# Substitutions in an antibody Fv against ribosome-binding factor A

The target is ribosome-binding factor A from the Parcubacteria group: MPSELRREKIENLLREELAKILDRDIEFPGRTIVTVTRVKSSVDGHYANAYVSILGADPAGALAALKKTIYHIQKSVNKKIRIRPVPRIAFKIDAEEFNRERVEKRIAVLKRKGEL

The starting Fv, with heavy (HC) and light (LC) chains each numbered sequentially: VH: DVQLQESGPSLVKPSQTLSLTCSVTGDAVTSRSWSWIRKFPGNRLEYMGYVEIDGKIYYNPSLKSRISITRDTSKNQYYLDLNSVTTEDTATYYCANYKGIYWGQGTLVTVSA VL: DIVLTQSPATLSVTPGNSVSLSCRASQSVKLLLHWYQQKSHESPRLLIKAASNRMSGIPSRFSGSGSGTDFTLSINSVETEDFGMYFCQQVGRNPDTFGGGTKLEIK

This is the structural model for those sequences.
Amino acid sequence: MPSELRREKIENLLREELAKILDRDIEFPGRTIVTVTRVKSSVDGHYANAYVSILGADPAGALAALKKTIYHIQKSVNKKIRIRPVPRIAFKIDAEEFNRERVEKRIAVLKRKGEL
Amino acid sequence: DVQLQESGPSLVKPSQTLSLTCSVTGDAVTSRSWSWIRKFPGNRLEYMGYVEIDGKIYYNPSLKSRISITRDTSKNQYYLDLNSVTTEDTATYYCANYKGIYWGQGTLVTVSA
Amino acid sequence: DIVLTQSPATLSVTPGNSVSLSCRASQSVKLLLHWYQQKSHESPRLLIKAASNRMSGIPSRFSGSGSGTDFTLSINSVETEDFGMYFCQQVGRNPDTFGGGTKLEIK
């Protein structure tokens, strides 16, 4: 059984479950939106980075909210995920999503000017 | 698990204060940011305001002189007061969490002489 | 206030066909736009947050796209349960504002 395929399935399951947990249980500052974009687990499955996009007025407050609630989030993951080991979750900013938005804005400007 | 229920009068006379209650079950009223939204006849939605976890309040500027949103932690409720109503305030009023995940069923309030 | 203009106001469709609903903002809201569905006698249901992020439990036939001032909600292969009102909401500036809605109805 390919460990990479199993890892990808676990990563997708974690992304979906973390998205549900954040949407239902975690309050972020006012007009700030947090989205889980991708999950990367370690090869041994003991750790997983959950990457988030943070949009809005208070990104620092949103990170603080994630750090404040990490034990609740981990507990909820442990209840929902039946596989062993259950990864320890760490949240990271998705730098790839930030860069993609910058690139698409630049492409749109160039298209309006006819340079693409 | 989180449930919201609006309550209050269905009929209010012009110039009076419209007062609504949102009862929260399944979570503490202090653990989330809460909103009031209304839907006018003709399907136009208006965001009225919200209260944050720490108690900071944001009002739609068009309502700022007339609107009040408050919380009562002992009853696990939050409230809307809208002063000096006119027939143009006739709408279905919803309570919801700020993120828009949990909504009450809505309550129709008619303002009529 | 940021004005959101939804078009068309009404969209008549035979189940199985695909549709696109437009929301245009009077100034950029970046990605800070949500889509809601509201069926008769029901509360609004959040479908898409932040322009393109489908909420859990929302069928994959729903998708959102766009940024800045032009946004689209797409429904591939409309089902009979999809008929109702659709609203966009911007959350980038106080006050939050809604579009005027698009009514999706059976043809």

All structures and binding outcomes here are computed predictions, not measurements.

## 1. HC K99G + LC K49N

HC Lys99 hydrogen-bonds to the target backbone at Leu22, Asp23 and Ile26. LC Lys49 forms a salt bridge with target Asp23 and bonds to the Val34 backbone.

Applied to the starting sequence, these substitutions strongly disfavor predicted binding. The mutant has no reliable placement, probably because neither replacement supplies the reach or positive charge that suits this acidic, carbonyl-rich patch.

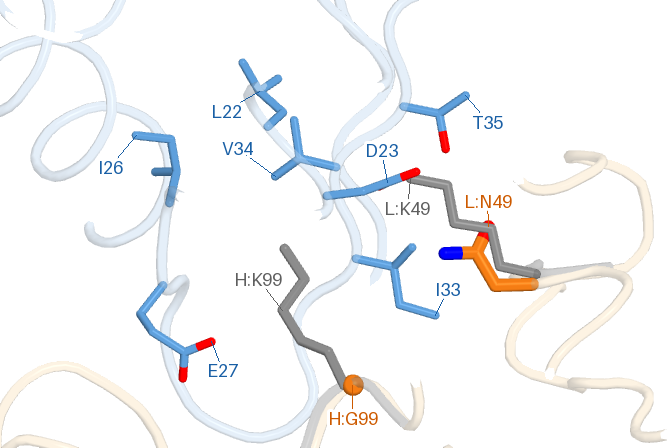
HC K99G + LC K49N overlaid on the parent pose near target Leu22, Asp23, Ile26 and Val34, with old side chains gray, new ones orange and target residues blue. Here and below, any dashes link polar atoms that lie close in one sampled model; the text goes by what most predictions agree on, which may be fewer bonds.

## 2. LC H34F + LC S56Q

LC His34 rests against target Ile33, and LC Ser56 against target Lys20.

Assuming the binder acquires both substitutions, the complex is expected to be much less stable. Both new residues keep the same partners, so the contacts leave the drop unexplained.

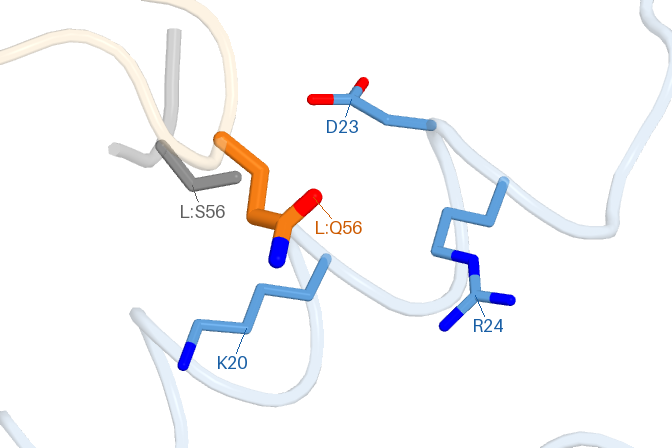
LC S56Q beside target Lys20, Asp23 and Arg24.

## 3. HC Y98D + LC H34V

HC Tyr98 lies against target Gly30, while LC His34 meets target Ile33.

Grafting this pair onto the parent sequence loosens its modelled grip. HC Asp98 only grazes target Gly30 and Arg31, and LC Val34 hardly reaches Ile33. The shorter side chains may leave gaps that new hydrogen bonds to target Arg100 cannot offset.

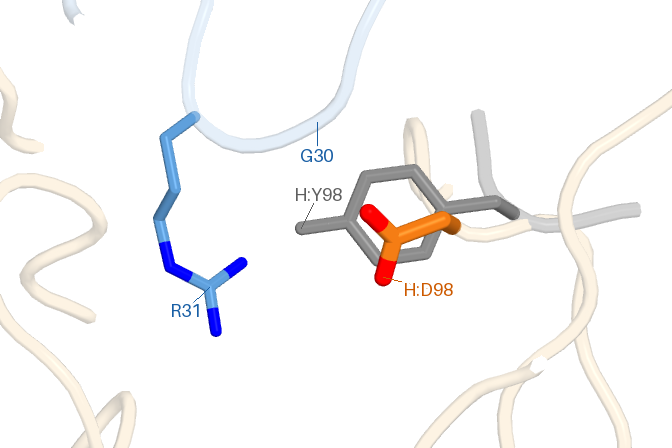
HC Y98D near target Gly30 and Arg31.

## 4. HC I53S + LC L31I

HC Ile53 contacts target Glu27, and LC Leu31 contacts target Leu55.

Predicted binding under these substitutions is impaired. HC Ser53 largely loses Glu27. LC Ile31 still meets Leu55, but LC His34 and LC Ala50 lose target Ile33, suggesting a poorer fit over that hydrophobic surface.

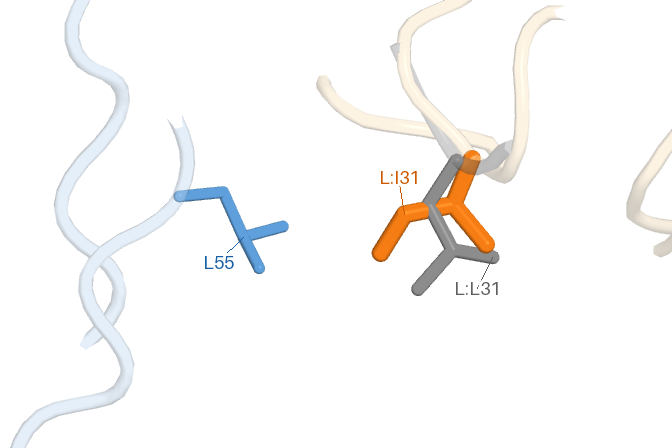
LC L31I at target Leu55, with the old binder overlaid on the new pose.

## 5. HC R32W + LC D96Y

HC Arg32 bonds to the backbone of target Arg24 and leans on Glu27. LC Asp96 brushes target Arg31.

This mutant is predicted to bind worse. HC Trp32 spreads across target Arg24 through Glu27 without the hydrogen bond, and LC Tyr96 stays marginal. LC Leu32 also loses target Ile33 and Leu55, so the added bulk may cost packing elsewhere.

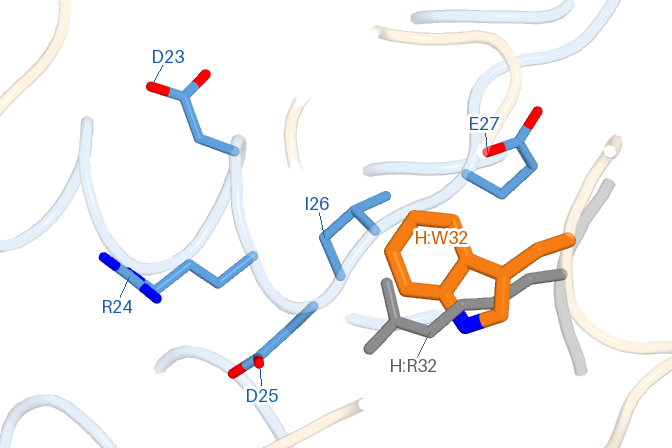
HC R32W along target Asp23 through Glu27.

## 6. LC L32F + LC N53T

LC Leu32 covers target Ile33, Leu55 and Gly56. LC Asn53 touches and hydrogen-bonds to target Thr35.

As a result of these substitutions, predicted affinity increases, and the mutant becomes the parent sequence. LC Phe32 keeps Ile33 and Leu55, while LC Thr53 meets Thr35 without the bond. HC Tyr98 gains a hydrogen bond to target Arg31, and HC Tyr102 settles against target Arg24. The benefit may come from this wider adjustment.

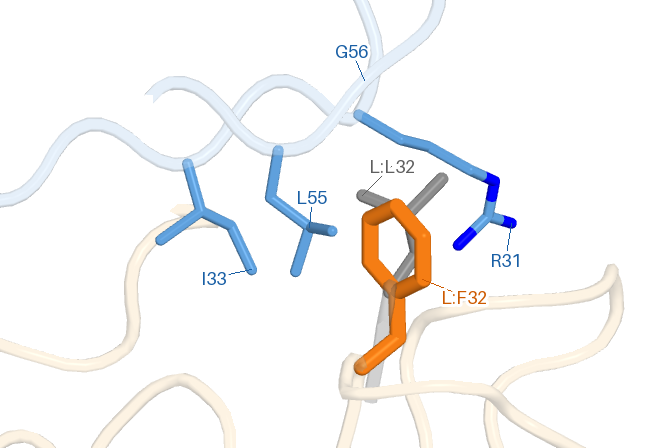
LC L32F among target Arg31, Ile33, Leu55 and Gly56.

## 7. HC R32Y + HC I53A

HC Arg32 bonds to the target Arg24 backbone, and HC Ile53 touches target Glu27.

Applied to the parent sequence, this pair is predicted to be roughly binding-neutral and is not kept. HC Tyr32 preserves the backbone bond. HC Ala53 scarcely reaches Glu27, but new hydrogen bonds from HC Ser33 to that glutamate may compensate.

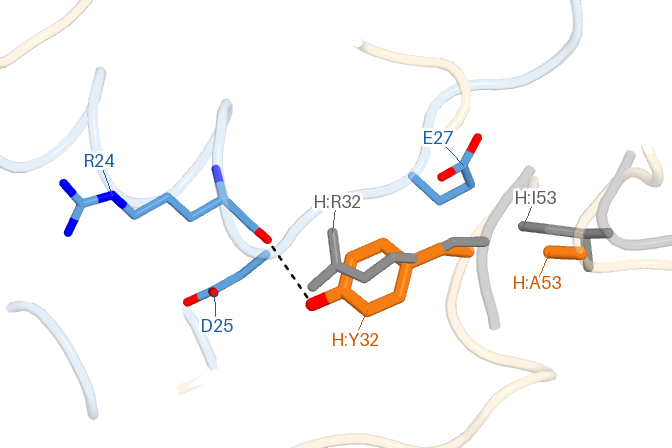
HC R32Y + HC I53A near target Arg24, Asp25 and Glu27.

## 8. HC Y102W + LC M55R

HC Tyr102 lies against target Arg24 and bonds to its backbone. LC Met55 rests on target Asp23.

With both substitutions, the complex is predicted to be far less stable. HC Trp102 keeps the contact but lacks the hydroxyl and loses the bond. LC Arg55 makes little contact with Asp23 despite its opposite charge, perhaps because binder lysines already surround that site.

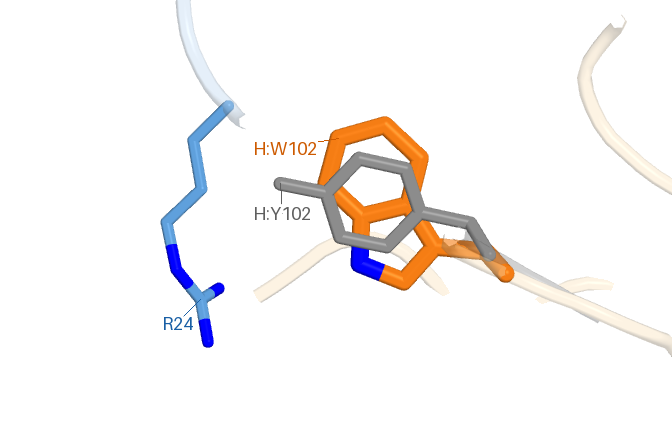
HC Y102W against target Arg24.

## 9. HC I53T + LC T53V

HC Ile53 sits against target Glu27, and LC Thr53 against target Thr35.

Grafting these onto the parent sequence improves its predicted grip, and both carry forward. HC Thr53 only skims Glu27, while LC Val53 keeps Thr35. Valine swaps a hydroxyl for a methyl, which may suit the methyl of Thr35, though neither substitution is tested alone.

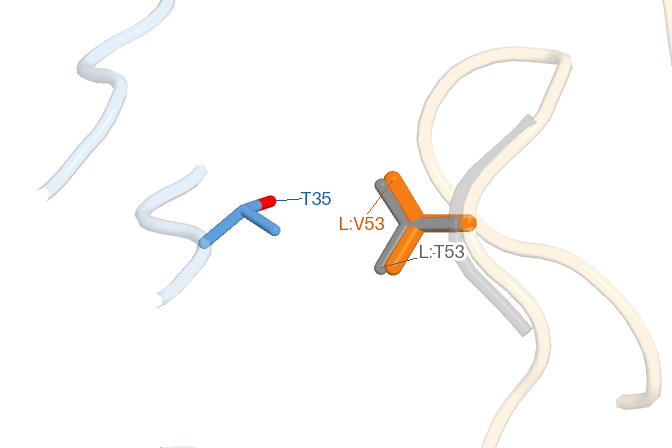
LC T53V beside target Thr35.

## 10. HC R32Y + LC A50L

HC Arg32 engages target Arg24 and Glu27, while LC Ala50 fits against target Ile33.

Computed binding under this pair is severely impaired, with no dependable docking arrangement. Since HC Tyr32 is tolerated in mutant 7, albeit in another background, suspicion falls on LC Leu50, which may be too large for the space.

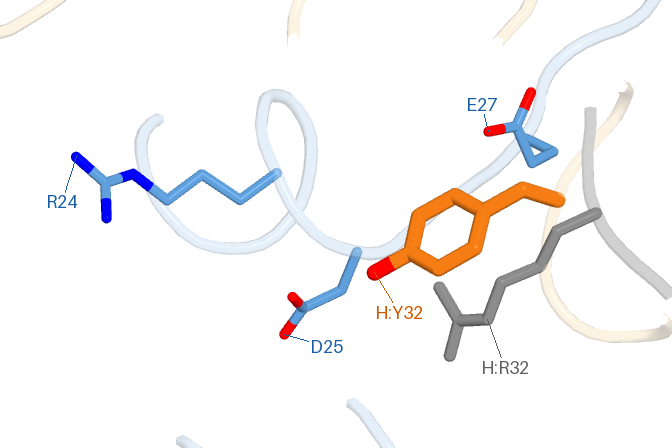
HC R32Y near target Arg24, Asp25 and Glu27.

## 11. HC Y98I + LC F32L

HC Tyr98 hydrogen-bonds to target Arg31, and LC Phe32 covers target Ile33 and Leu55.

The mutant is expected to bind about equally well, so the parent sequence stays. LC Leu32 keeps both hydrophobic partners. Arg31 loses its bonds to HC Tyr98 and LC Val91 but nestles against HC Ile98 and HC Tyr50, apparently an even trade.

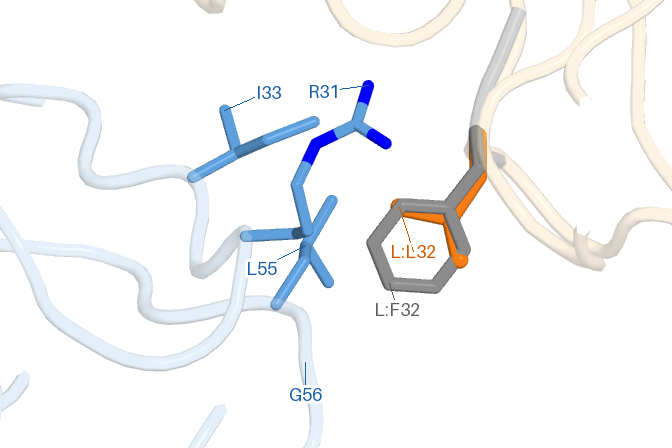
LC F32L near target Arg31, Ile33, Leu55 and Gly56.

## 12. HC S33D + LC S56T

HC Ser33 bonds through its backbone to target Glu27, and LC Ser56 touches target Lys20.

As a result of this pair, predicted affinity decreases sharply. LC Thr56 retains Lys20, but HC Asp33 puts a negative charge beside Glu27, making repulsion the likeliest cause.

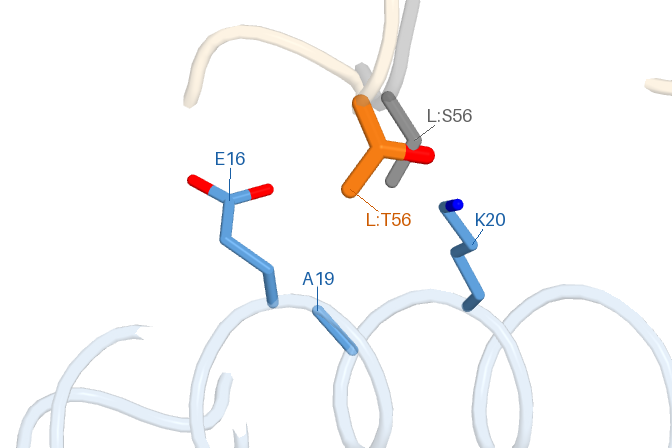
LC S56T near target Glu16, Ala19 and Lys20.

## 13. HC S31H + HC K99R

HC Ser31 grazes target Glu27. HC Lys99 bonds to the target backbone at Leu22, Asp23 and Ile26.

Applied to the parent sequence, these substitutions are predicted to be about binding-neutral and are not adopted. HC His31 remains peripheral. HC Arg99 bonds instead to the backbone of target Phe28, Gly30 and Thr32, suggesting that a long, positive donor can find comparable partners along this loop.

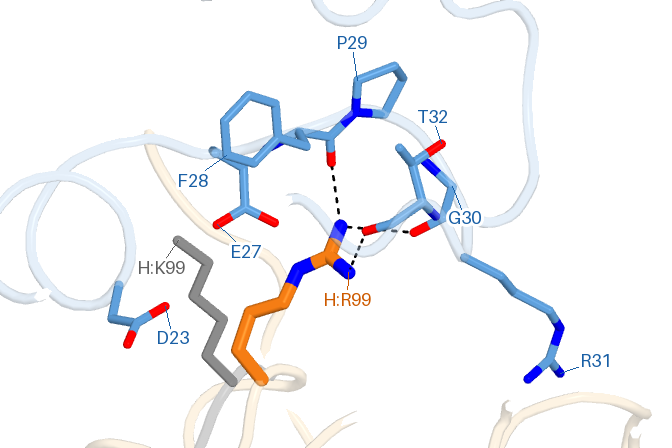
HC K99R near target Asp23, Phe28, Gly30 and Thr32.

## 14. LC V53N + LC V91I

LC Val53 contacts target Thr35, and the LC Val91 backbone bonds to target Arg31.

Assuming the binder acquires both, the modelled complex is less stable. LC Asn53 regains its hydrogen bond to Thr35, and LC Ile91 keeps its own bond while reaching target Ile33. However, HC Tyr98 loses its bond to Arg31. The result fits a preference for branched side chains at LC 53, though LC Ile91 could also be responsible.

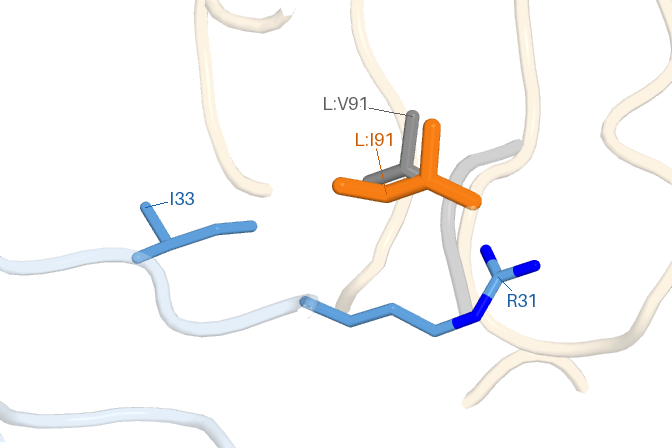
LC V91I near target Arg31 and Ile33, with the old binder overlaid on the new pose.

## 15. LC K30G + LC G92K

LC Lys30 has no consistent target partner, and LC Gly92 only brushes target Arg31.

Grafting this pair onto the parent sequence improves its predicted grip, and both are kept. LC Gly30 still has no steady partner and LC Lys92 remains marginal at Arg31, so direct contacts do not explain the gain.

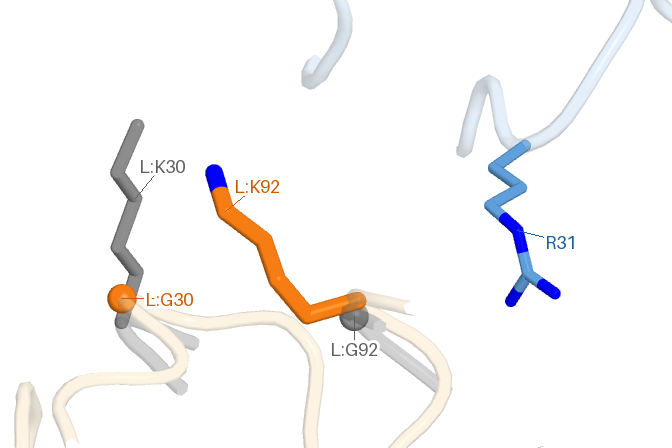
LC G92K + LC K30G, with target Arg31.

## What this target wants from a binder

Mutant 15 is the best overall and is predicted to bind far better than the starting Fv. It carries HC I53T and LC K30G + L32F + N53V + G92K.

Final sequence: VH: DVQLQESGPSLVKPSQTLSLTCSVTGDAVTSRSWSWIRKFPGNRLEYMGYVETDGKIYYNPSLKSRISITRDTSKNQYYLDLNSVTTEDTATYYCANYKGIYWGQGTLVTVSA VL: DIVLTQSPATLSVTPGNSVSLSCRASQSVGLFLHWYQQKSHESPRLLIKAASVRMSGIPSRFSGSGSGTDFTLSINSVETEDFGMYFCQQVKRNPDTFGGGTKLEIK

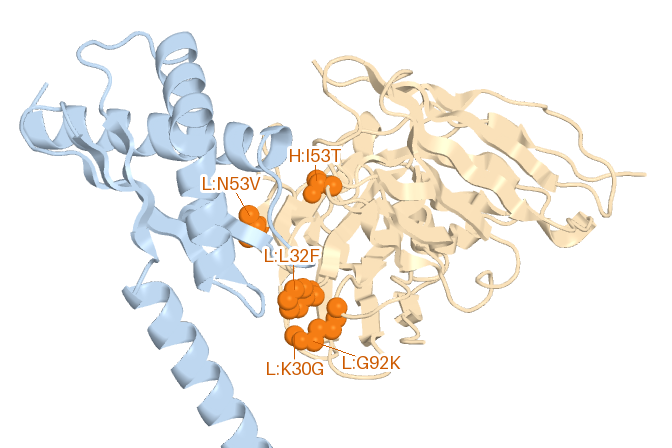
The final complex, with the target pale blue, the binder pale orange and side chains that differ from the start as orange spheres.

Around target Asp23, the predictions favor long, positive side chains: lysine at LC 49 and lysine or arginine at HC 99. They also favor hydrogen-bond donors facing the target Arg24 backbone, namely arginine or tyrosine at HC 32 and tyrosine at HC 102.

Over target Ile33, Thr35 and Leu55, they favor closely fitting nonpolar residues: leucine at LC 31, phenylalanine or leucine at LC 32, alanine at LC 50 and valine at LC 53. In the final model, target Arg31 is held by HC Tyr98, the LC Val91 backbone and a salt bridge from LC Asp96.

The predictions argue against removing both anchoring lysines, placing an acid at HC 33 beside target Glu27, or enlarging LC Ala50, Met55 or Ser56. Replacing LC His34 also fares poorly in both mutants that try it. Because every substitution comes paired with another, these single-position preferences remain inferences.